Scientist: The target is a bacterial DUF7336 domain-containing protein, possibly just one domain of it: MSKVYLLEHTVDDKPERMKIIGIFSSENDAKKAIEQLSSKQGFESTKNGFNIDEYELDKLNWSEGFVL

The starting antibody Fv is: VH: QVQLQQSAAELARPGASVKMSCKASGYTFTDFHMHWIKQRPGQGLEWIGYIEPEEGITEYNQKFRDKTTLTADKSSSTAYMQLSSLTSEDSAVYYCARSFAFRRRLAYWGQGTLVTVSA VL: QAVVTQESALTTSPGETVTLTCRSSTGAVTLANGANWVQEKPDHLFTGLIGGTSYRFPGVPARFSGSLIGDKAALTITGAQTEDEAIYFCALKYDGVLVFGGGTKLTVL

The two are predicted to dock like this:
């Protein structure tokens, strides 16, 4: 199974402030993106707001229906 | 200030059901997942699952799927957990915890609800 | 089922640096495991410290930091304080399921 890496950033816990930065084929590429952004306005003072998660490509992670 | 106020301790008999509450304040209740965690003495902590309160979407640890039901009431900013078919293994302290922006980050915790199941 | 292992107890002194570790039975801990660190103080007072391995939640003192060290997740307290005496739990994510360690009792003398 191929793995992909989701890079996100936020400055606080509000959902609308959370941004998807990108989806990468390797953790190193996600880290390179952090390095490129860390000197830019807004990100320079909020480097702690970056997060990388790992997922399996094409994996269904939801096994249940839902109730409204 | 984010606050999670949980309901009072419960004493119940085997085979009964209990429903506990977690009242949220200090934030927009529907914007965040509410997680539930079980703590038994000597057994550590176990993650039960979460509810997304805007749509009522739930995800359960498979171990608890047939034991627990998670619901939420948007009008009162309150999440609920019901435990069914109680046994002595269900005696524990149960916590609600609000996520931080990213799922599975357990930033803010309630004070816990003790459930005691005894004959 | 994955087992998450922590030191049962550690002792440090005020001002010292102490590192708590979190090991996975399935192999090396990675970013996919999204390590959480939570602090339990007396009377079941839980406070989240770290999520996503290294993200320190707002309001958490800067002396707390999270990282991956070798094959483990780690919580480092740089300059421990007497009020840091507590039980510290880590949790690792496996296919969306959080699995907690047994907790580390930190004593600050």
């Amino acid at each position: 199974m191929s793995k992909v890496y989701l890079l996100e950033h936020t400055v606080d816990d509000k959902p609308e402030r959370m941004k998807i930065i990108g989806i990468f084929s390797s953790e190193n590429d996600a880290k390179k993106a952090i390095e490129q952004l860390s000197s830019k306005q807004g990100f320079e003072s909020t480097k702690n707001g970056f997060n990388i998660d790992e997922y399996e490509l094409d994996k269904l992670n939801w096994s249940e229906g839902f109730v409204l | 200030q984010v606050q999670l106020q949980q309901s009072a301790a419960e004493l119940a008999r085997p085979g009964a059901s209990v429903k506990m509450s977690c009242k949220a304040s200090g934030y927009t209740f529907t914007d965040f997942h509410m997680h539930w965690i079980k703590q038994r003495p000597g057994q550590g902590l176990e993650w039960i699952g979460y509810i997304e309160p805007e749509e009522g979407i739930t995800e359960y640890n498979q171990k608890f799927r047939d034991k627990t039901t998670l619901t939420a009431d948007k009008s009162s900013s309150t999440a609920y957990m019901q435990l069914s078919s109680l046994t002595s293994e269900d005696s524990a302290v149960y916590y609600c915890a609000r996520s931080f922006a990213f799922r599975r980050r357990l930033a803010y915790w309630g004070q816990g609800t003790l459930v005691t199941v005894s004959a | 089922q994955a087992v998450v292992t922590q030191e049962s107890a550690l002792t440090t002194s005020p001002g010292e640096t102490v590192t708590l570790t979190c090991r996975s039975s399935t192999g090396a801990v990675t970013l996919a495991n999204g390590a959480n660190w939570v602090q339990e103080k007396p009377d079941h007072l839980f406070t989240g410290l770290i999520g996503g391995t290294s993200y320190r939640f707002p309001g958490v003192p800067a002396r707390f930091s999270g990282s991956l060290i070798g094959d483990k997740a780690a919580l480092t307290i740089t300059g421990a304080q007497t009020e840091d005496e507590a039980i510290y739990f880590c949790a690792l994510k496996y296919d969306g399921v959080l699995v907690f360690g047994g907790g580390t009792k930190l004593t600050v003398l």

What is the site like?

Colleague: It spans strand residues such as Tyr5, Glu8 and Asn51 to Tyr55, helical Glu27 and Asn48, and loops around Pro15 and Phe66, mixing acidic and hydrophobic surfaces. Target residues have no prefix, while H: and L: mark the antibody's heavy and light chains, each numbered sequentially. All structures and outcomes here are computed predictions, untested by experiment.

Scientist: What do L:L31K, L:Y55N and L:R56M do?

Colleague: They are predicted to be damaging. Neither this design nor the start can be placed reliably on the target, so contacts offer no explanation.

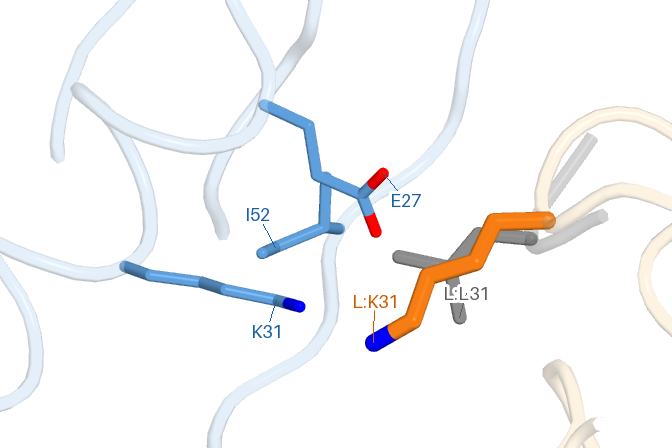
L:L31K near Glu27, Lys31 and Ile52, with the old side chain gray, the new one orange and target residues blue. Each close-up shows one of several predicted models, with close polar atoms joined by dashes; a bond that most other predictions lack is treated as absent in the text.

Scientist: And H:A101P with L:Y55L?

Colleague: The pair is predicted to be tolerated, faring about like the start, which is retained. Placement remains uncertain.

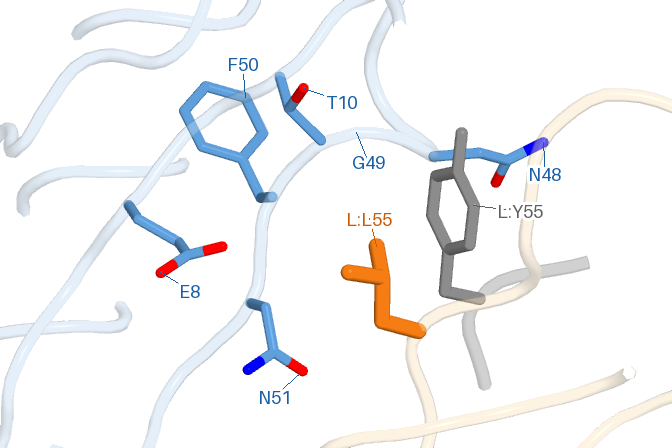
L:Y55L with the target's Asn48, Gly49 and Asn51.

Scientist: How about H:G56A, H:R105T and L:R56I?

Colleague: The modelled interaction gets weaker. Removing arginines might be unhelpful against an acidic site, but no dependable structure supports that guess.

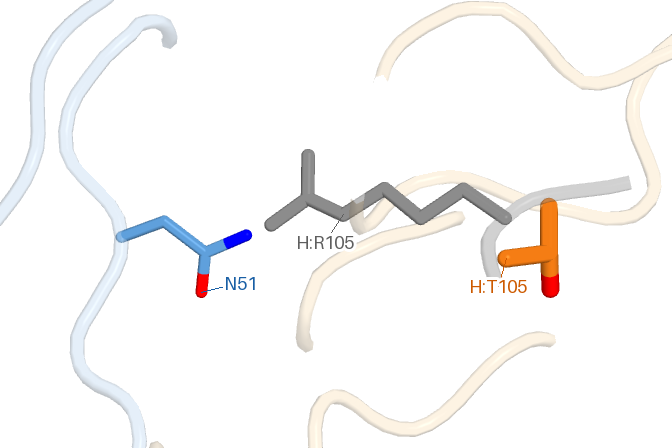
H:R105T with the target's Asn51.

Scientist: Suppose H:G56A comes with H:F100W and L:G52D?

Colleague: That is predicted to be damaging too. Every side chain involved grows, but where they sit against the target is unresolved.

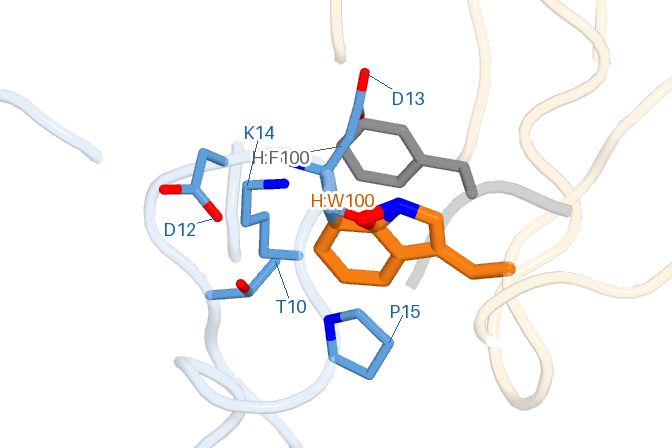
H:F100W with the target's Asp12, Asp13 and Pro15.

Scientist: What about L:G52L and L:Y55L?

Colleague: These CDR-L2 leucines weaken the modelled interaction, again without trustworthy contacts to interpret. The start remains the best design so far.

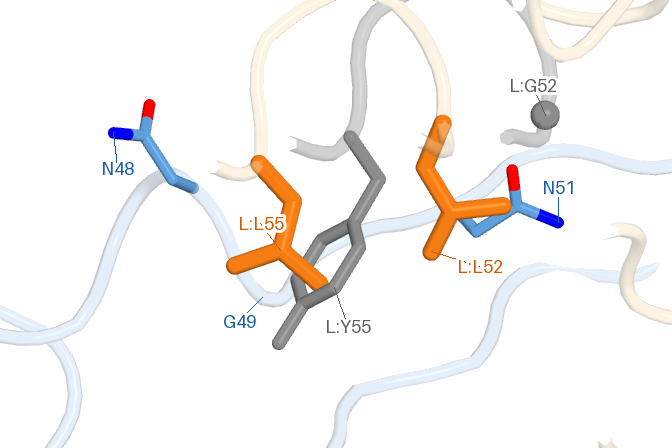
L:G52L and L:Y55L with the target's Asn48, Gly49 and Asn51.

Scientist: What happens with H:E55F and H:F102N?

Colleague: The modelled interaction gets stronger, and both are carried forward. A credible arrangement appears, with H:Phe55 in CDR-H2 against Phe66 and Leu68, and H:Asn102 in CDR-H3 against Pro15. An aromatic ring plausibly suits the Phe66 patch better than a charged glutamate, though neither mutation is tested alone.

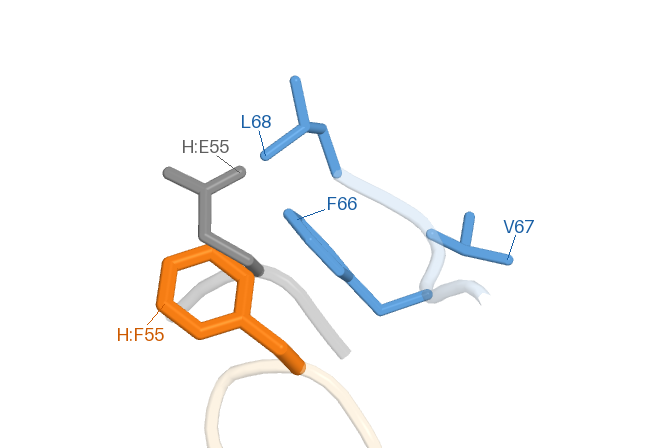
H:E55F with the target's Phe66, Val67 and Leu68.

Scientist: From there, what about H:A101G, L:A32V and the reversal H:N102F?

Colleague: They are predicted to be advantageous, giving a new best design so far. H:Gly101 keeps alanine's backbone hydrogen bond with Asp13 but loses its packing there. Where asparagine meets Pro15, H:Phe102 lies across Glu8, His9, Thr10, Met18 and Asn51. In CDR-L1, L:Ala32 only grazes the target, whereas valine nestles against Tyr5, Glu27 and Ile52.

The broader packing may outweigh what disappears: H:Phe100's contact with Asp12, H:Arg103's salt bridge with Glu8 and H:Arg105's hydrogen bond to Asn51.

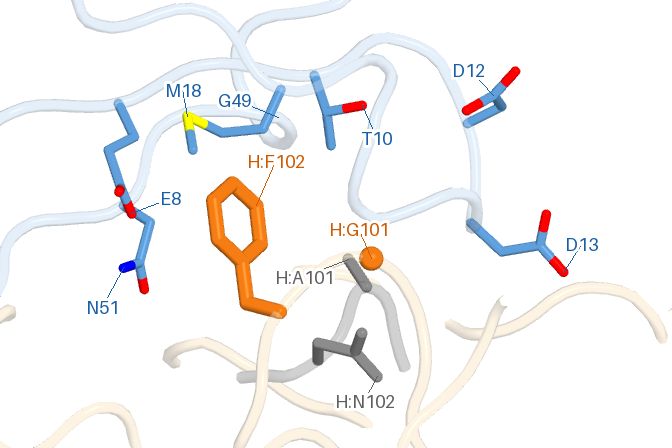
H:N102F and H:A101G with the target's Glu8, Thr10, Asp13, Met18 and Asn51.

Scientist: And L:V32A with L:Y55N?

Colleague: The modelled interaction gets much weaker. The mutations trim the valine touching Tyr5, Glu27 and Ile52 and remove the ring resting on Asn48. The antibody no longer has a convincing placement, perhaps because that packing helps seat the light chain.

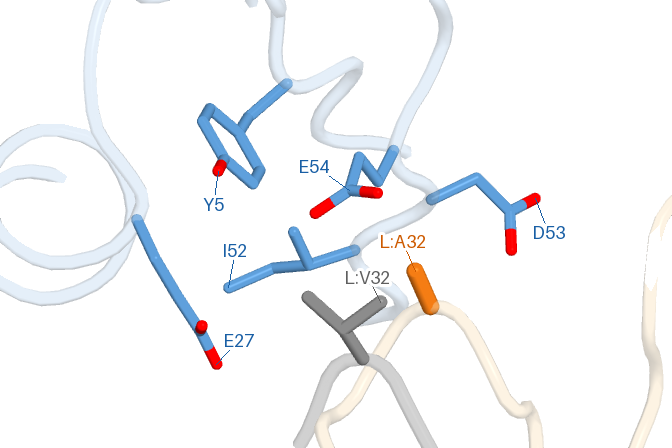
L:V32A with the target's Tyr5, Glu27 and Ile52.

Scientist: How do H:G101L and L:T30N fare?

Colleague: They are predicted to be damaging and are dropped. H:Leu101 reaches Pro15 and Met18 but lacks glycine's backbone bond with Asp13. L:Asn30 still touches Glu27, without threonine's hydrogen bond. H:Phe32 also leaves Lys14, and L:Val32 leaves Ile52. The added bulk apparently cannot repay these losses.

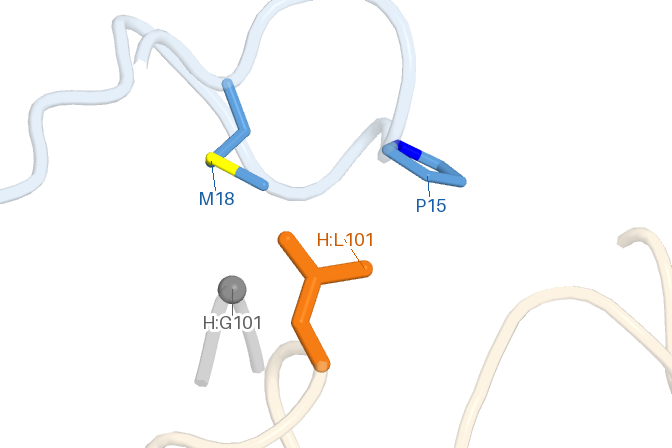
H:G101L with the target's Pro15 and Met18, the old binder overlaid on the new pose.

Scientist: What about H:F32T, H:F100H and H:R105Y?

Colleague: The modelled interaction gets much stronger, making this the best design so far. In CDR-H1, H:Phe32 lies against Asp13, Lys14 and Pro15, while its threonine replacement meets Glu16. H:His100 rests on Pro15 instead of phenylalanine's partner, Asp13. H:Tyr105 hydrogen-bonds to Asn51, replacing arginine's bond to the Phe50 backbone.

Asp13 loses its salt bridge with H:Arg98 and its bond with H:Gly101, whose backbone now bonds to Glu16. New hydrogen bonds also join H:Arg103 to the target's Tyr55, and L:Tyr55 to Asp12. Smaller, more polar side chains may suit this charged loop, but the credit belongs to the whole set.

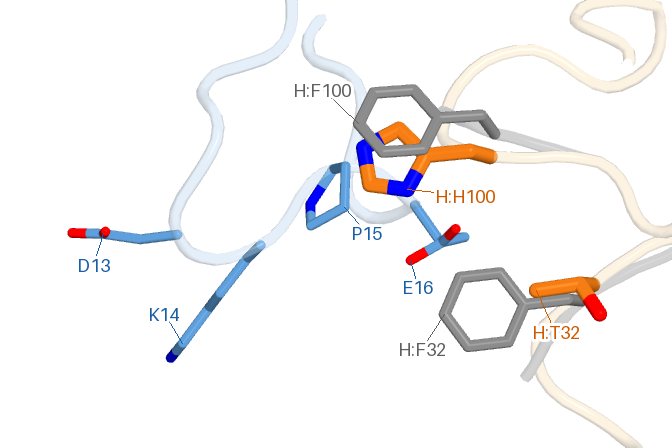
H:F32T and H:F100H with the target's Asp13, Lys14, Pro15 and Glu16.

Scientist: What follows from H:R98A, L:T30V and L:L31Q?

Colleague: They are predicted to be severely damaging, and the docking becomes uncertain. Beforehand, H:Arg98 only brushes Glu16, L:Thr30 hydrogen-bonds to Glu27, and L:Leu31 touches Ile52 while its backbone bonds to Glu27. Valine lacks threonine's hydroxyl, and glutamine is more polar than leucine, so either could disturb that patch.

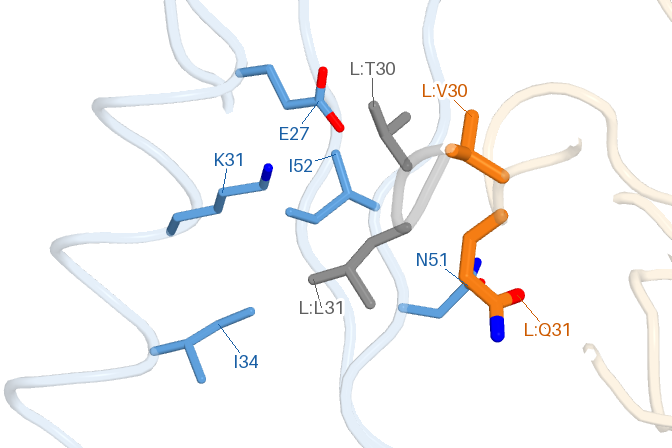
L:L31Q and L:T30V with the target's Glu27, Lys31 and Ile52.

Scientist: And H:F55I, H:G101H and L:S54D?

Colleague: The modelled interaction weakens sharply, leaving no reliable arrangement. Isoleucine removes the ring against Phe66 and Leu68, and histidine may crowd the spot where H:Gly101 bonds to Glu16. L:Ser54 scarcely reaches Asn48, but aspartate adds negative charge near an acidic target. Their contributions cannot be separated.

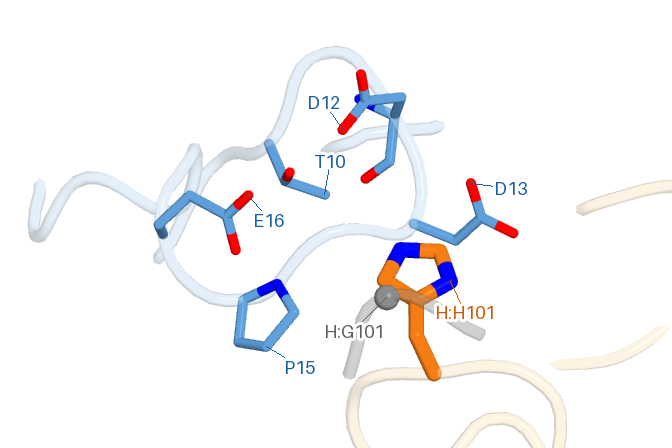
H:G101H with the target's Asp13, Pro15 and Glu16.

Scientist: How about H:F55L, H:I57K and H:R98S?

Colleague: That design is predicted to be very damaging, and the antibody shifts. H:Leu55 touches Trp62 and Phe66, without phenylalanine's Leu68 contact or backbone bond with Val67. H:Lys57 meets Trp62 as isoleucine does, and H:Ser98 loses arginine's marginal contact. H:Arg103 gains salt bridges with Glu8 and Asp53 and packing against Asn51, but H:Thr32, H:His100 and H:Gly101 let go of Pro15 and Glu16. The new charge pairs seem unable to compensate.

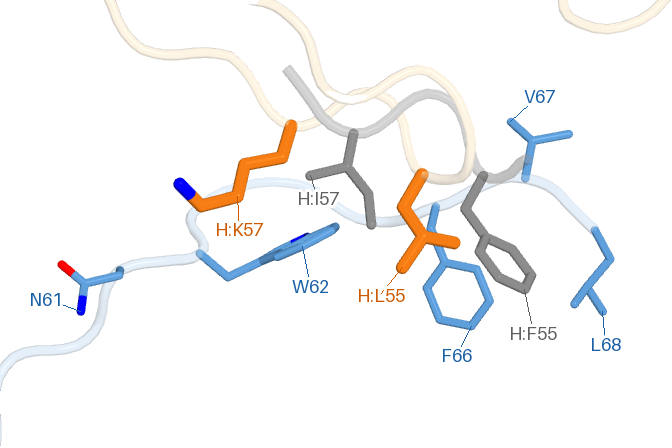
H:F55L and H:I57K with the target's Trp62, Phe66, Val67 and Leu68.

Scientist: What do L:T30L and L:R56L do?

Colleague: They make the modelled interaction far weaker and its geometry doubtful. Leucine cannot supply threonine's side-chain hydrogen bond to Glu27, a plausible cause. L:Arg56 has no consistent partner, although losing its charge could matter too.

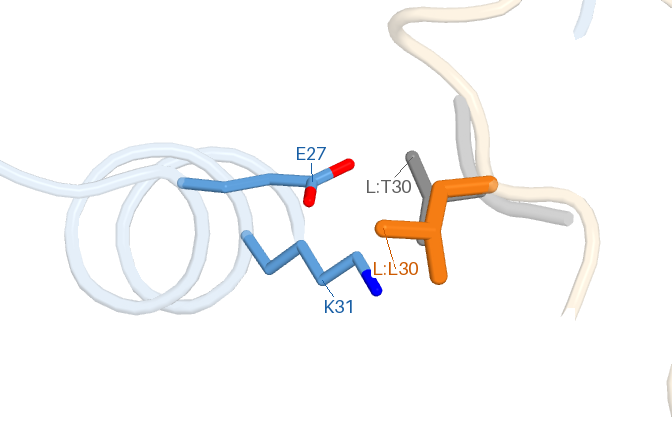
L:T30L with the target's Glu27 and Lys31.

Scientist: And H:F102M, H:Y105G and L:T30G?

Colleague: Together they are predicted to be highly damaging, with no clear placement. Flexible methionine replaces the ring lying over Thr10 and Met18, while the glycines remove the hydroxyls bonded to Asn51 and Glu27. Any of these losses could contribute.

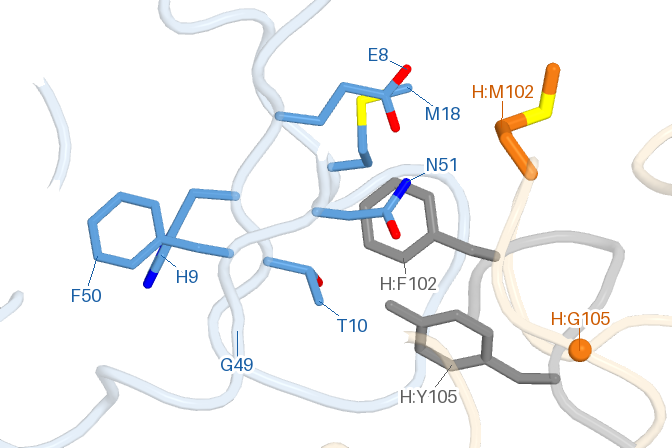
H:F102M and H:Y105G with the target's Glu8, Thr10, Met18 and Asn51.

Scientist: What about H:F102N, L:V32I and L:D95S?

Colleague: The modelled interaction gets much weaker, and the new contacts cannot be trusted. Serine removes a likely repulsion between L:Asp95 in CDR-L3 and Glu54. However, asparagine gives up H:Phe102's broad face, and isoleucine may overfill valine's place beside Tyr5 and Ile52. H:F102N also appears in an earlier advantageous pair, so it cannot simply take the blame.

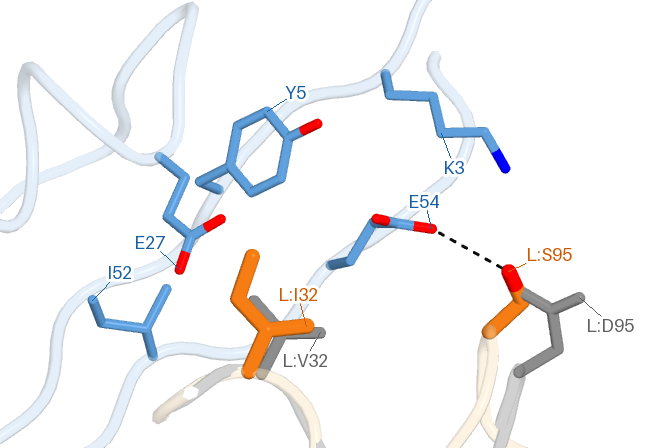
L:V32I and L:D95S with the target's Tyr5, Ile52 and Glu54.

Scientist: Which design is best overall?

Colleague: The one carrying H:F32T, H:E55F, H:F100H, H:A101G, H:R105Y and L:A32V. Its modelled interaction is much stronger than the start's, though confidence in the interface is only moderate. Its sequence is: VH: QVQLQQSAAELARPGASVKMSCKASGYTFTDTHMHWIKQRPGQGLEWIGYIEPEFGITEYNQKFRDKTTLTADKSSSTAYMQLSSLTSEDSAVYYCARSHGFRRYLAYWGQGTLVTVSA VL: QAVVTQESALTTSPGETVTLTCRSSTGAVTLVNGANWVQEKPDHLFTGLIGGTSYRFPGVPARFSGSLIGDKAALTITGAQTEDEAIYFCALKYDGVLVFGGGTKLTVL

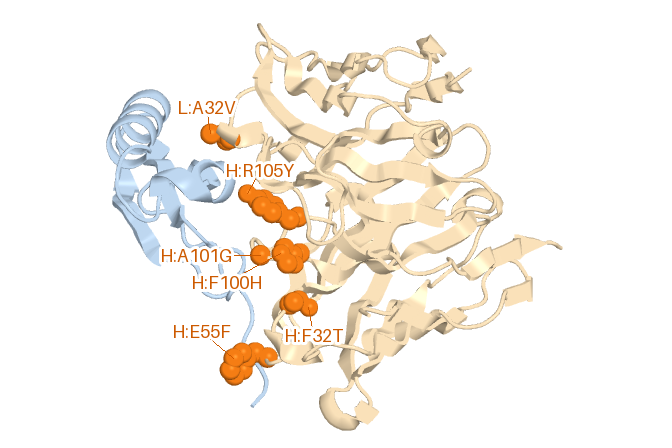
The final complex, with the target pale blue, the binder pale orange and side chains that differ from the start as orange spheres.

Scientist: So what does this target want from a binder?

Colleague: The predictions favor aromatic rings at H:55, against Phe66 and Leu68, and H:102, over Thr10 and Met18. Along the Pro15 and Glu16 loop they favor polar H:Thr32 and H:His100 with tiny H:Gly101. Hydrogen bonds from H:Tyr105, H:Arg103 and L:Tyr55 support the interface, as do H:Ile57 against Trp62 and L:Lys93's salt bridge with Asp53. In CDR-L1, they favor a hydroxyl at L:30 for Glu27, followed by hydrophobic leucine and valine against Ile52.

They disfavor designs that swap H:Phe55 for an aliphatic residue, put leucine or histidine at H:101, replace L:Thr30, resize L:Val32 or gain salt bridges at the expense of the loop contacts. Because the mutations always come in groups, each positional preference remains an inference.